User: Here are an antibody Fv and its target, a helix-turn-helix transcriptional regulator from Corynebacterium. How does the starting design sit?

Target: MSTTSDAVIPLPKAADLLGIGRSTAYVAVRKGKFPFPVIHIGSRIVVPVAPLLEALGLDKLPPLPEEEQEPVAA

Starting design: VH: EVQLLESGPGLVKPSQTLSLTCTVSGGSISSGSYGWSWIRQHPGKGLEWIGYIYYDGSTNYNPSLKSRVAMSVDTSKNQFSLTLSSVTAADTAVYYCARMKKKSRNFDIWGQGTLVTVSS VL: DIQMTQSPSSLSASVGDRVTIACRASQSVGLRLNWYQQKPGKAPKLLIYATRFLESGVPSRFSGSGSGTDFTLTISSVRPEDFATYFCQQANSLPLTFGQGTKVDIK

Backbone model:
């Protein structure tokens, strides 16, 4: 389990929190239409957490539903 | 575990003032993270937000009731209160107190509700 | 004031059905939309906050979606304990306002 309070998150995670498709989010960033600030770090795109919290009206990011994981072999 | 409980008379005559108190237990009313709200529900209608108060005494009221409503907080008793003046039969409802998260303005803890009937 | 209109006002469902409740705001509320469940004789209980996030202890068969003016609460496979009235509430502007409710009854 992770309880980090990161200042930024990867764009795919931001898309998941906003309930939009990940490819839709990348297209929106490329076209300058993503509604939140982004930071480019090489080929990576990250999203500052504070504006997301403001838009959601939250103090901290909620946990995302965990990705389905393959069972660990016994 | 934080719990809220409404108290006050269940029967009020027309033109009088309805007064209710909410007692908070298992937590402090003196919190910068929460507001304290009253919400009512008529049997044939939905939920109506009445207002909220912060522990410093600052308030926000529904404009539809603003001329008749007052709220107060008593931090030493861990209580907040509602008065509604000049009541009519239209004010008959179940009255709930609720804790509101200040930033998100959702109501995460509710009292059990108290029926207030306005009748001669 | 932002008016919240739910549809349908009531519906009947069998255990196992997928149930969908719509909530429409008269003007944009962004993502600041909450859902509550209320059983007879009980206070409302928070289910979903900020459009899509489940309150602690709420089963994963509940989900929320939408943005702006159009929002949906979905129960993927309704269970006997889900027969209740559901309310949406906008948290964007004062006065805070609720939808009129959607009663989900057993068929």
């Amino acid at each position: 389990m992770s309880t980090t309070s990161d200042a930024v998150i990867p764009l795919p995670k931001a898309a998941d929190l906003l309930g939009i498709g990940r490819s839709t989010a990348y297209v929106a960033v490329r076209k300058g239409k993503f509604p939140f600030p982004v930071i480019h770090i090489g080929s990576r795109i990250v999203v500052p957490v504070a504006p997301l919290l403001e838009a959601l009206g939250l103090d901290k990011l909620p946990p995302l539903p965990e990705e389905e994981q393959e069972p660990v072999a016994a | 575990e934080v719990q809220l409980l409404e108290s006050g008379p269940g029967l009020v005559k027309p033109s009088q003032t309805l007064s209710l108190t909410c007692t908070v237990s298992g937590g402090s009313i003196s919190s910068g993270s929460y507001g304290w709200s009253w919400i009512r529900q008529h049997p044939g209608k939905g939920l109506e937000w009445i207002g909220y108060i912060y522990y410093d005494g600052s308030t926000n009221y529904n404009p539809s009731l603003k001329s008749r409503v007052a709220m107060s907080v008593d931090t030493s008793k861990n209580q907040f209160s509602l008065t509604l003046s000049s009541v009519t039969a239209a004010d008959t409802a179940v009255y709930y107190c609720a804790r509101m998260k200040k930033k998100s303005r959702n109501f995460d803890i509710w009292g059990q509700g108290t029926l207030v009937t306005v009748s001669s | 004031d932002i008016q919240m209109t739910q549809s349908p006002s009531s519906l009947s469902a069998s255990v196992g059905d997928r149930v969908t409740i719509a909530c429409r705001a008269s003007q944009s509320v962004g993502l600041r939309l909450n859902w509550y469940q209320q059983k007879p004789g009980k206070a409302p209980k928070l289910l979903i906050y900020a459009t899509r996030f489940l309150e602690s202890g709420v089963p994963s068969r509940f989900s929320g979606s939408g943005s702006g003016t159009d929002f949906t609460l979905t129960i993927s496979s309704v269970r006997p304990e889900d027969f209740a009235t559901y309310f949406c509430q906008q948290a964007n502007s004062l006065p805070l306002t609720f939808g009129q409710g959607t009663k989900v009854d057993i068929k």

Advisor: The structures and outcomes here are all computational predictions, not lab measurements. H: and L: mark the antibody's heavy and light chains, target residues have no prefix, and numbering is sequential along each chain.

The Fv covers the helical target residues D16 to L18 and E54 to L56, along with the loops that follow. From CDR-H3, H:K103 forms a salt bridge with E54 and lies against G57 and L58, while H:S104 meets G57. From CDR-L1, L:L31 touches L56 and L:R32 reaches E54. In CDR-L2, L:A50 rests on L56 and L58, L:R52 on D16 and G19, and L:F53 on L17 and P62. The framework residue L:Y49 also touches L58.

User: H:S104 makes a backbone-to-backbone hydrogen bond with G57, and L:R32 hydrogen-bonds to the E54 backbone. What is the expected effect of H:S104T with L:R32M?

Advisor: It is expected to diminish binding greatly, and the model cannot place the Fv with confidence. Methionine cannot donate arginine's hydrogen bond, and threonine's branch may crowd G57. Either could be responsible. The start remains the working design.

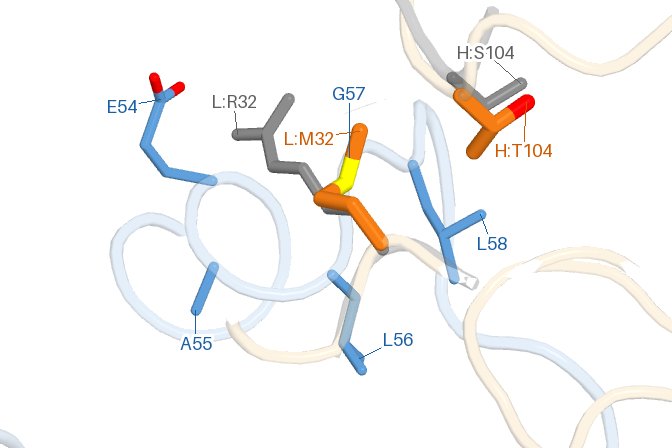
L:R32M and H:S104T laid onto the earlier pose near E54 to L58, with old side chains gray, new ones orange and target residues blue. Only one of the repeated predictions is pictured each time, with dashes for its possible hydrogen bonds; some don't hold up in repeat predictions, and the text doesn't count them.

User: H:K102 has no steady target contact. Is H:K102R predicted to bind better or worse?

Advisor: Neither; it comes out about the same. Arginine keeps the charge and also finds no lasting partner, which probably explains the indifference. The mutation is not kept.

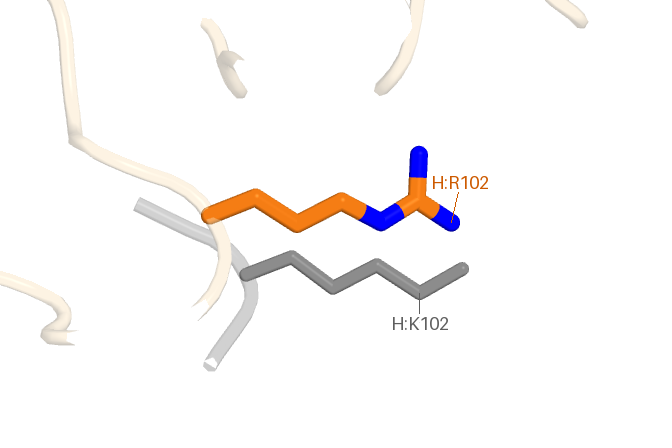
H:K102R, with no target residue close enough to be drawn.

User: L:R52 hydrogen-bonds to the D16 backbone and rests on G19. Does L:R52N, with H:S104Q at G57 and L:R32K at E54, strengthen or weaken binding?

Advisor: The design is predicted to weaken it sharply, and has no reliable pose. Asparagine may be too short to reach D16, and glutamine too large beside G57, but their effects cannot be separated.

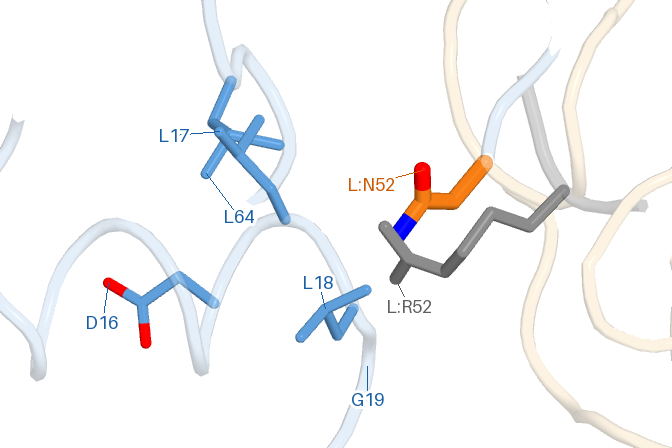
L:R52N near D16, L17, L18 and G19.

User: Can I order L:R32E, again replacing the arginine bonded to the E54 backbone, without worrying about losing binding?

Advisor: No, predicted binding drops steeply, and the placement becomes uncertain. Glutamate cannot donate a hydrogen bond to a backbone carbonyl, and its negative charge probably repels the E54 side chain.

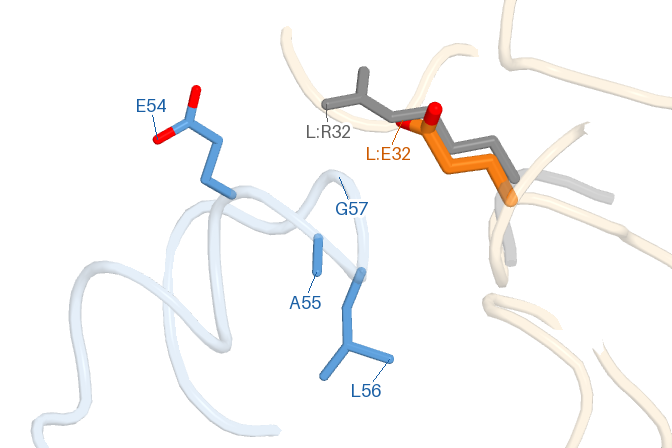
L:R32E beside E54, A55, L56 and G57.

User: I need something at least as good as the working design. Does L:R32K alone, at that same E54 contact, clear the bar?

Advisor: Yes, it is predicted to roughly match it. Lysine keeps the bond to the E54 backbone and lies along A55, L56 and G57. A long, positive hydrogen-bond donor seems to suit this helix end. With no clear gain, the working design stays unchanged.

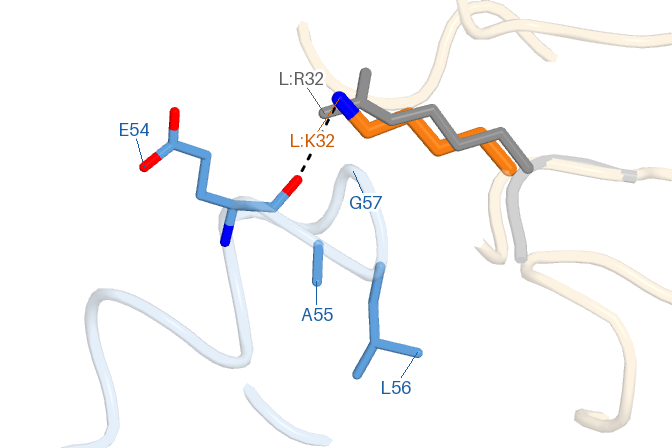
L:R32K beside E54, A55, L56 and G57.

User: L:F53 sits against L17 and P62. Describe how L:F53Y compares with the working design.

Advisor: It is modelled to bind more weakly, without a dependable pose. Tyrosine adds only a hydroxyl, which may lack room or a polar partner on this nonpolar patch.

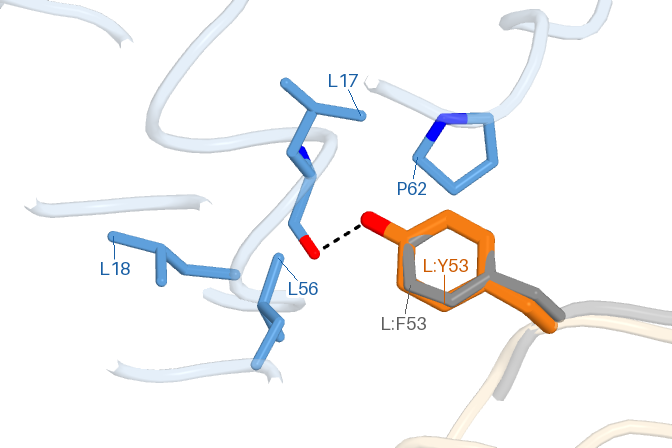
L:F53Y among L17, L18, L56 and P62.

User: What should I expect from L:R52N with L:F53V, replacing the residues on D16 and G19 and on L17 and P62?

Advisor: Expect much weaker binding, with no trustworthy placement. Both side chains get shorter, so CDR-L2 may lose its backbone hydrogen bond and its nonpolar cover together.

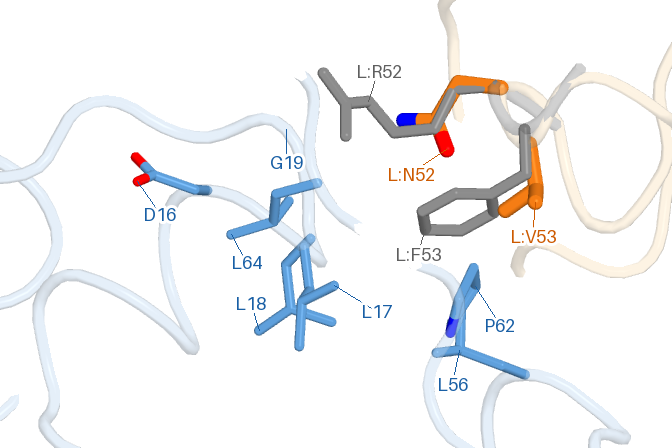
L:R52N and L:F53V laid onto the earlier pose near D16 to G19, L56 and P62.

User: I'm considering L:F53W for the ring against L17 and P62. Better or worse?

Advisor: Far worse, by the prediction, and the model settles on no convincing pose. Tryptophan is probably too bulky. Together with the tyrosine result, this suggests a space closely fitted to phenylalanine.

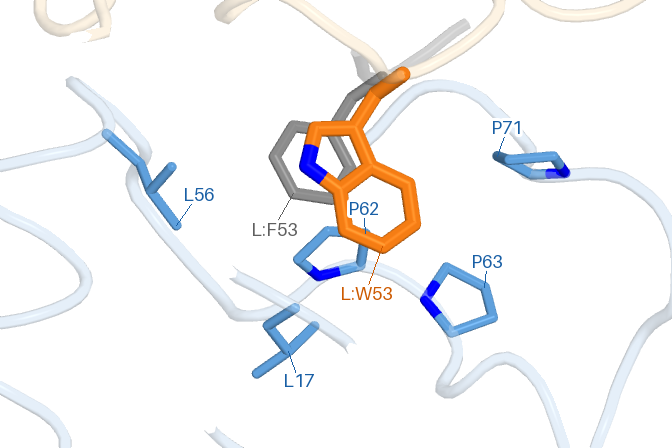
L:F53W near L17, L56, P62 and P63.

User: L:G30 makes no lasting target contact. Does L:G30Q strengthen or weaken binding?

Advisor: It is predicted to strengthen it, and this becomes the working design. Glutamine rests on A55. Next door, L:L31 gains contact with A55, including a backbone-to-backbone hydrogen bond, and L:R32 now touches G57. Replacing a flexible glycine may both add surface and steady CDR-L1 against the helix end.

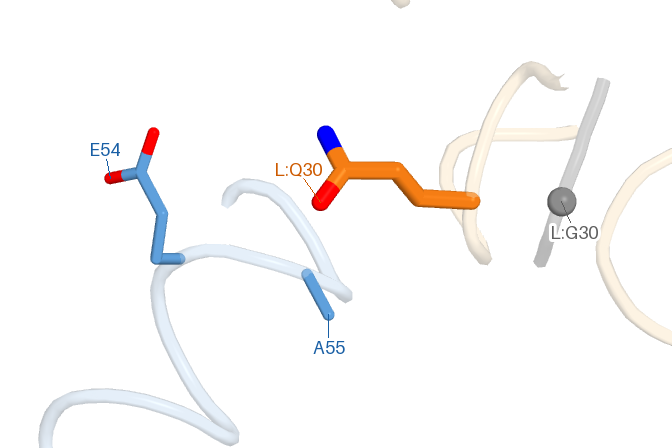
L:G30Q beside E54 and A55.

User: L:L31 now holds A55 and L56, L:R52 spans D16, L18 and G19, and L:F53 covers L17 and P62. Can I order L:L31E, L:R52F and L:F53D together without losing binding?

Advisor: No, a large drop is predicted, with no reliable pose. The design puts acids on nonpolar patches of the target and removes the donor to D16. Any of these changes could be costly.

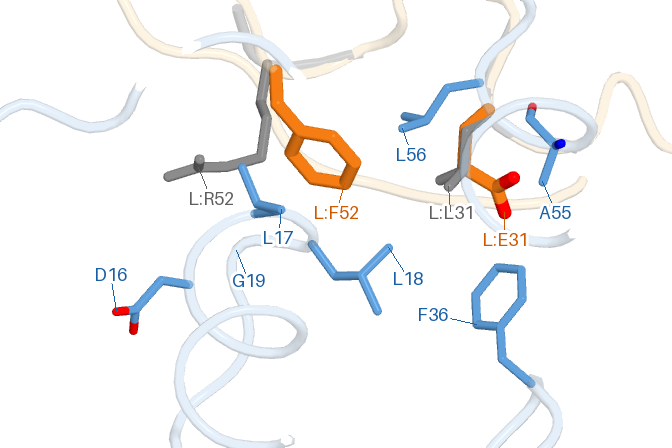
L:R52F and L:L31E laid onto the earlier pose near D16 to G19, F36, A55 and L56.

User: L:Y49 leans on L58, H:S104 bonds to G57, and L:R52 bonds to D16. Does combining L:Y49I, H:S104R and L:R52E at least match the working design?

Advisor: No, it is predicted to fall far short, and its placement is uncertain. Glutamate near D16 may be repelled, arginine may crowd G57, and isoleucine lacks the broad ring that covered L58. The individual costs are unknown.

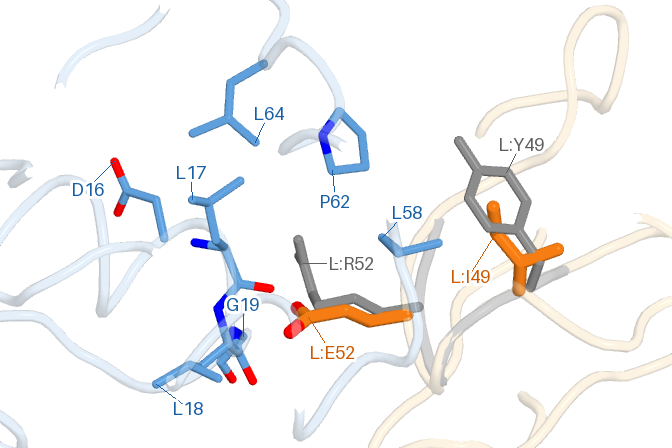
L:R52E and L:Y49I laid onto the earlier pose near D16 to G19, L58 and P62.

User: L:R32 now has a salt bridge with E54 as well as the backbone bond, and touches L56 and G57. L:A91, in CDR-L3, has no steady contact. How does L:R32K with L:A91S compare?

Advisor: It is modelled to bind more tightly, so both mutations join L:G30Q in the working design. Lysine gives up the salt bridge, keeps the backbone bond and runs along A55, L56 and G57. Serine stays off the target. The contacts do not explain the gain. Since L:R32K was neutral earlier, it could come from an indirect effect of serine or from lysine working with L:Q30.

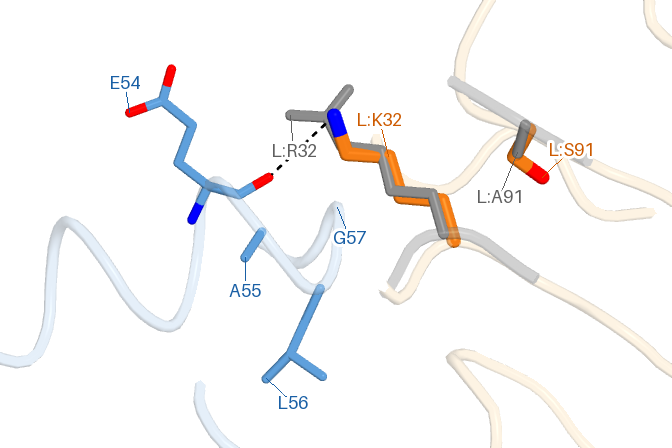
L:R32K and L:A91S, with E54, A55, L56 and G57 drawn.

User: What is the expected effect of L:Y49F, on L58, with L:R52Q, on D16, L18 and G19?

Advisor: It is expected to diminish binding. Phenylalanine still touches L58. Glutamine hydrogen-bonds to the backbones of D16 and L17 but no longer rests on L18 or G19. Arginine's length or charge may therefore matter beyond hydrogen bonding, though tyrosine's lost hydroxyl could also contribute.

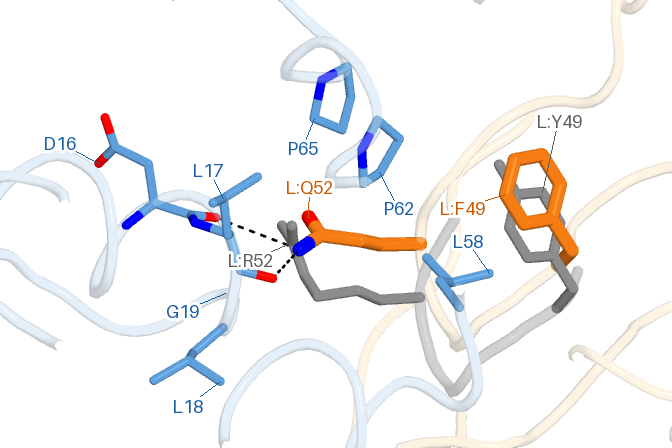
L:R52Q and L:Y49F near D16 to G19, L58, P62 and P65.

User: L:K32 lies along E54 to G57, and L:R52 still holds D16, L18 and G19. Is L:K32R with L:R52V better or worse?

Advisor: Predicted binding is much worse. Arginine at L:32 keeps the E54 backbone bond and restores the salt bridge, and L:F53 picks up L56. Valine, however, loses the D16 bond and only grazes L17 and L18. Because earlier working designs carried L:R32, valine is the likelier cause, although it is not isolated.

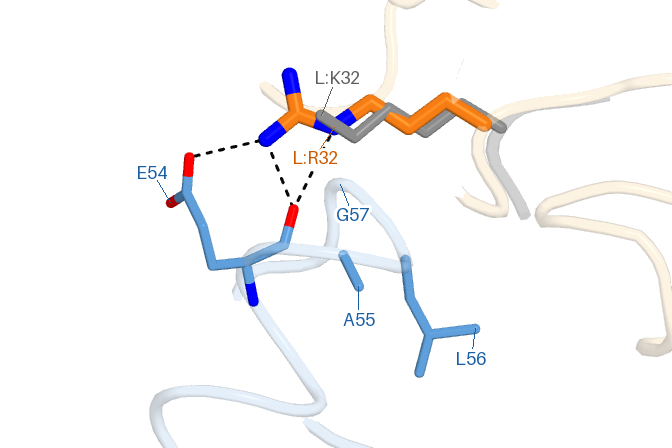
L:K32R beside E54, A55, L56 and G57.

User: H:S104 now only brushes G57 and L58, while L:L31 bonds to the A55 backbone and touches A55 and L56. Does H:S104R with L:L31P strengthen or weaken binding?

Advisor: It is predicted to weaken it greatly, leaving no dependable pose. Proline has no backbone NH to donate and could distort CDR-L1 where it meets A55. The bulky arginine may share the blame.

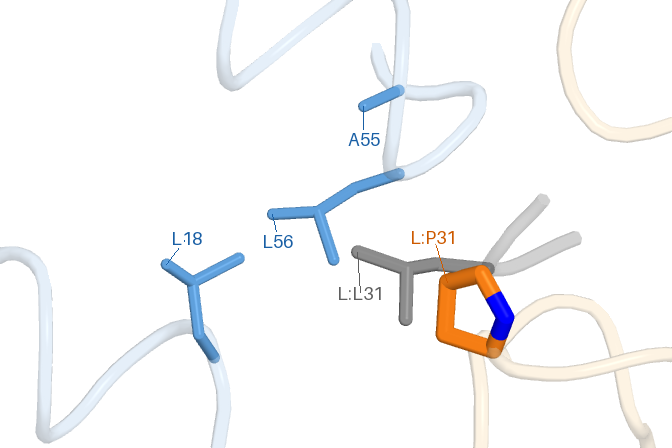
L:L31P near L18, A55 and L56.

User: Can I safely order H:S104R, L:K32I and L:R52Y, changing the light touch at G57 and the bonds to the E54 and D16 backbones?

Advisor: No, computed binding falls heavily, and the model cannot place the Fv reliably. Isoleucine cannot donate to E54, and tyrosine's rigid ring may not follow arginine's path to D16. H:S104R again confounds the comparison.

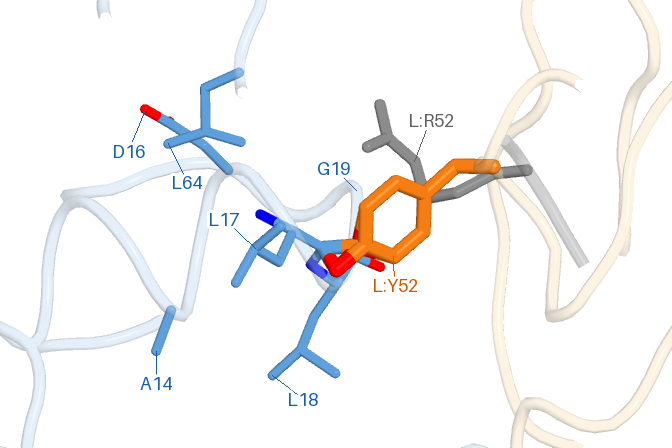
L:R52Y near D16, L17, L18 and G19.

User: L:L31 sits on A55 and L56, while H:N106 and L:L54 have no steady contacts. Does a design with H:N106L, L:L31Y and L:L54Q at least equal the working design?

Advisor: Yes, it is predicted to surpass it, and all three mutations are kept. Tyrosine retains the A55 backbone bond and the contacts with A55 and L56, and extends to L18 and F36. Glutamine rests on P65 and hydrogen-bonds to the E66 backbone. H:L106 stays off the target. Elsewhere, H:K103 regains its salt bridge with E54, and L:Y49 reaches P62. Wider nonpolar cover and a new hold on the loop are plausible reasons, but no single mutation can be credited.

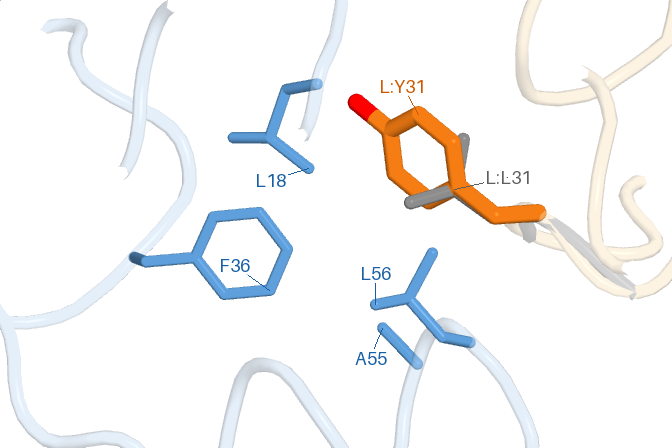
L:L31Y among L18, F36, A55 and L56, with the old binder laid onto the new pose.

User: Which design is best overall?

Advisor: That last one, which carries H:N106L, L:G30Q, L:L31Y, L:R32K, L:L54Q and L:A91S. It is predicted to bind far better than the start, with a confidently modelled interface. The framework contributes too, with L:S60 touching E66 and hydrogen-bonding to E68, and L:S76 resting on E68.

Final design: VH: EVQLLESGPGLVKPSQTLSLTCTVSGGSISSGSYGWSWIRQHPGKGLEWIGYIYYDGSTNYNPSLKSRVAMSVDTSKNQFSLTLSSVTAADTAVYYCARMKKKSRLFDIWGQGTLVTVSS VL: DIQMTQSPSSLSASVGDRVTIACRASQSVQYKLNWYQQKPGKAPKLLIYATRFQESGVPSRFSGSGSGTDFTLTISSVRPEDFATYFCQQSNSLPLTFGQGTKVDIK

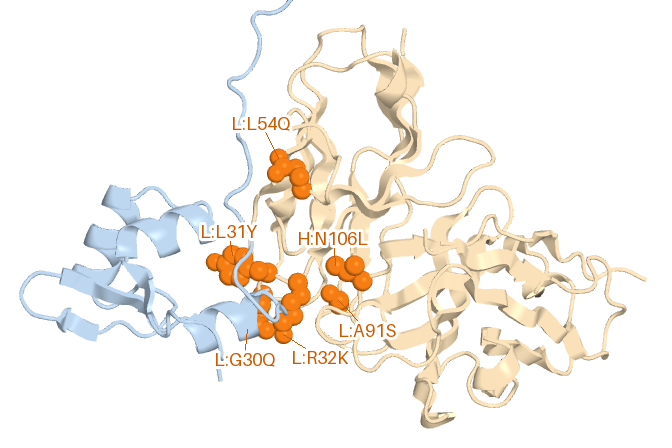
The whole final complex, with the target pale blue, the binder pale orange and side chains that differ from the start as orange spheres.

User: What does this target want from a binder?

Advisor: The predictions favor hydrogen bonds to exposed backbone at its helix ends, surrounded by well-fitted nonpolar contacts. Around E54 to G57, that means lysine or arginine at L:32, glutamine over glycine at L:30, and a hydrophobic or aromatic residue at L:31 that can bond to the A55 backbone. Tyrosine fills that role in the best design. H:K103 pairs with E54, and L:Y49 and L:A50 cover L58, though the lysine and alanine were never varied.

Around D16 to G19, the predictions favor arginine at L:52. Every design replacing it fares worse, although each carries other mutations. L:53 favors phenylalanine against L17 and P62, and glutamine at L:54 can reach P65 and E66.

The clearest things to avoid are an acid at L:32 and a larger ring at L:53. With less certainty, since they appear only in combinations, the predictions also disfavor a nonpolar residue at L:32, proline or an acid at L:31, valine or an acid at L:53, and anything bigger than serine at H:104.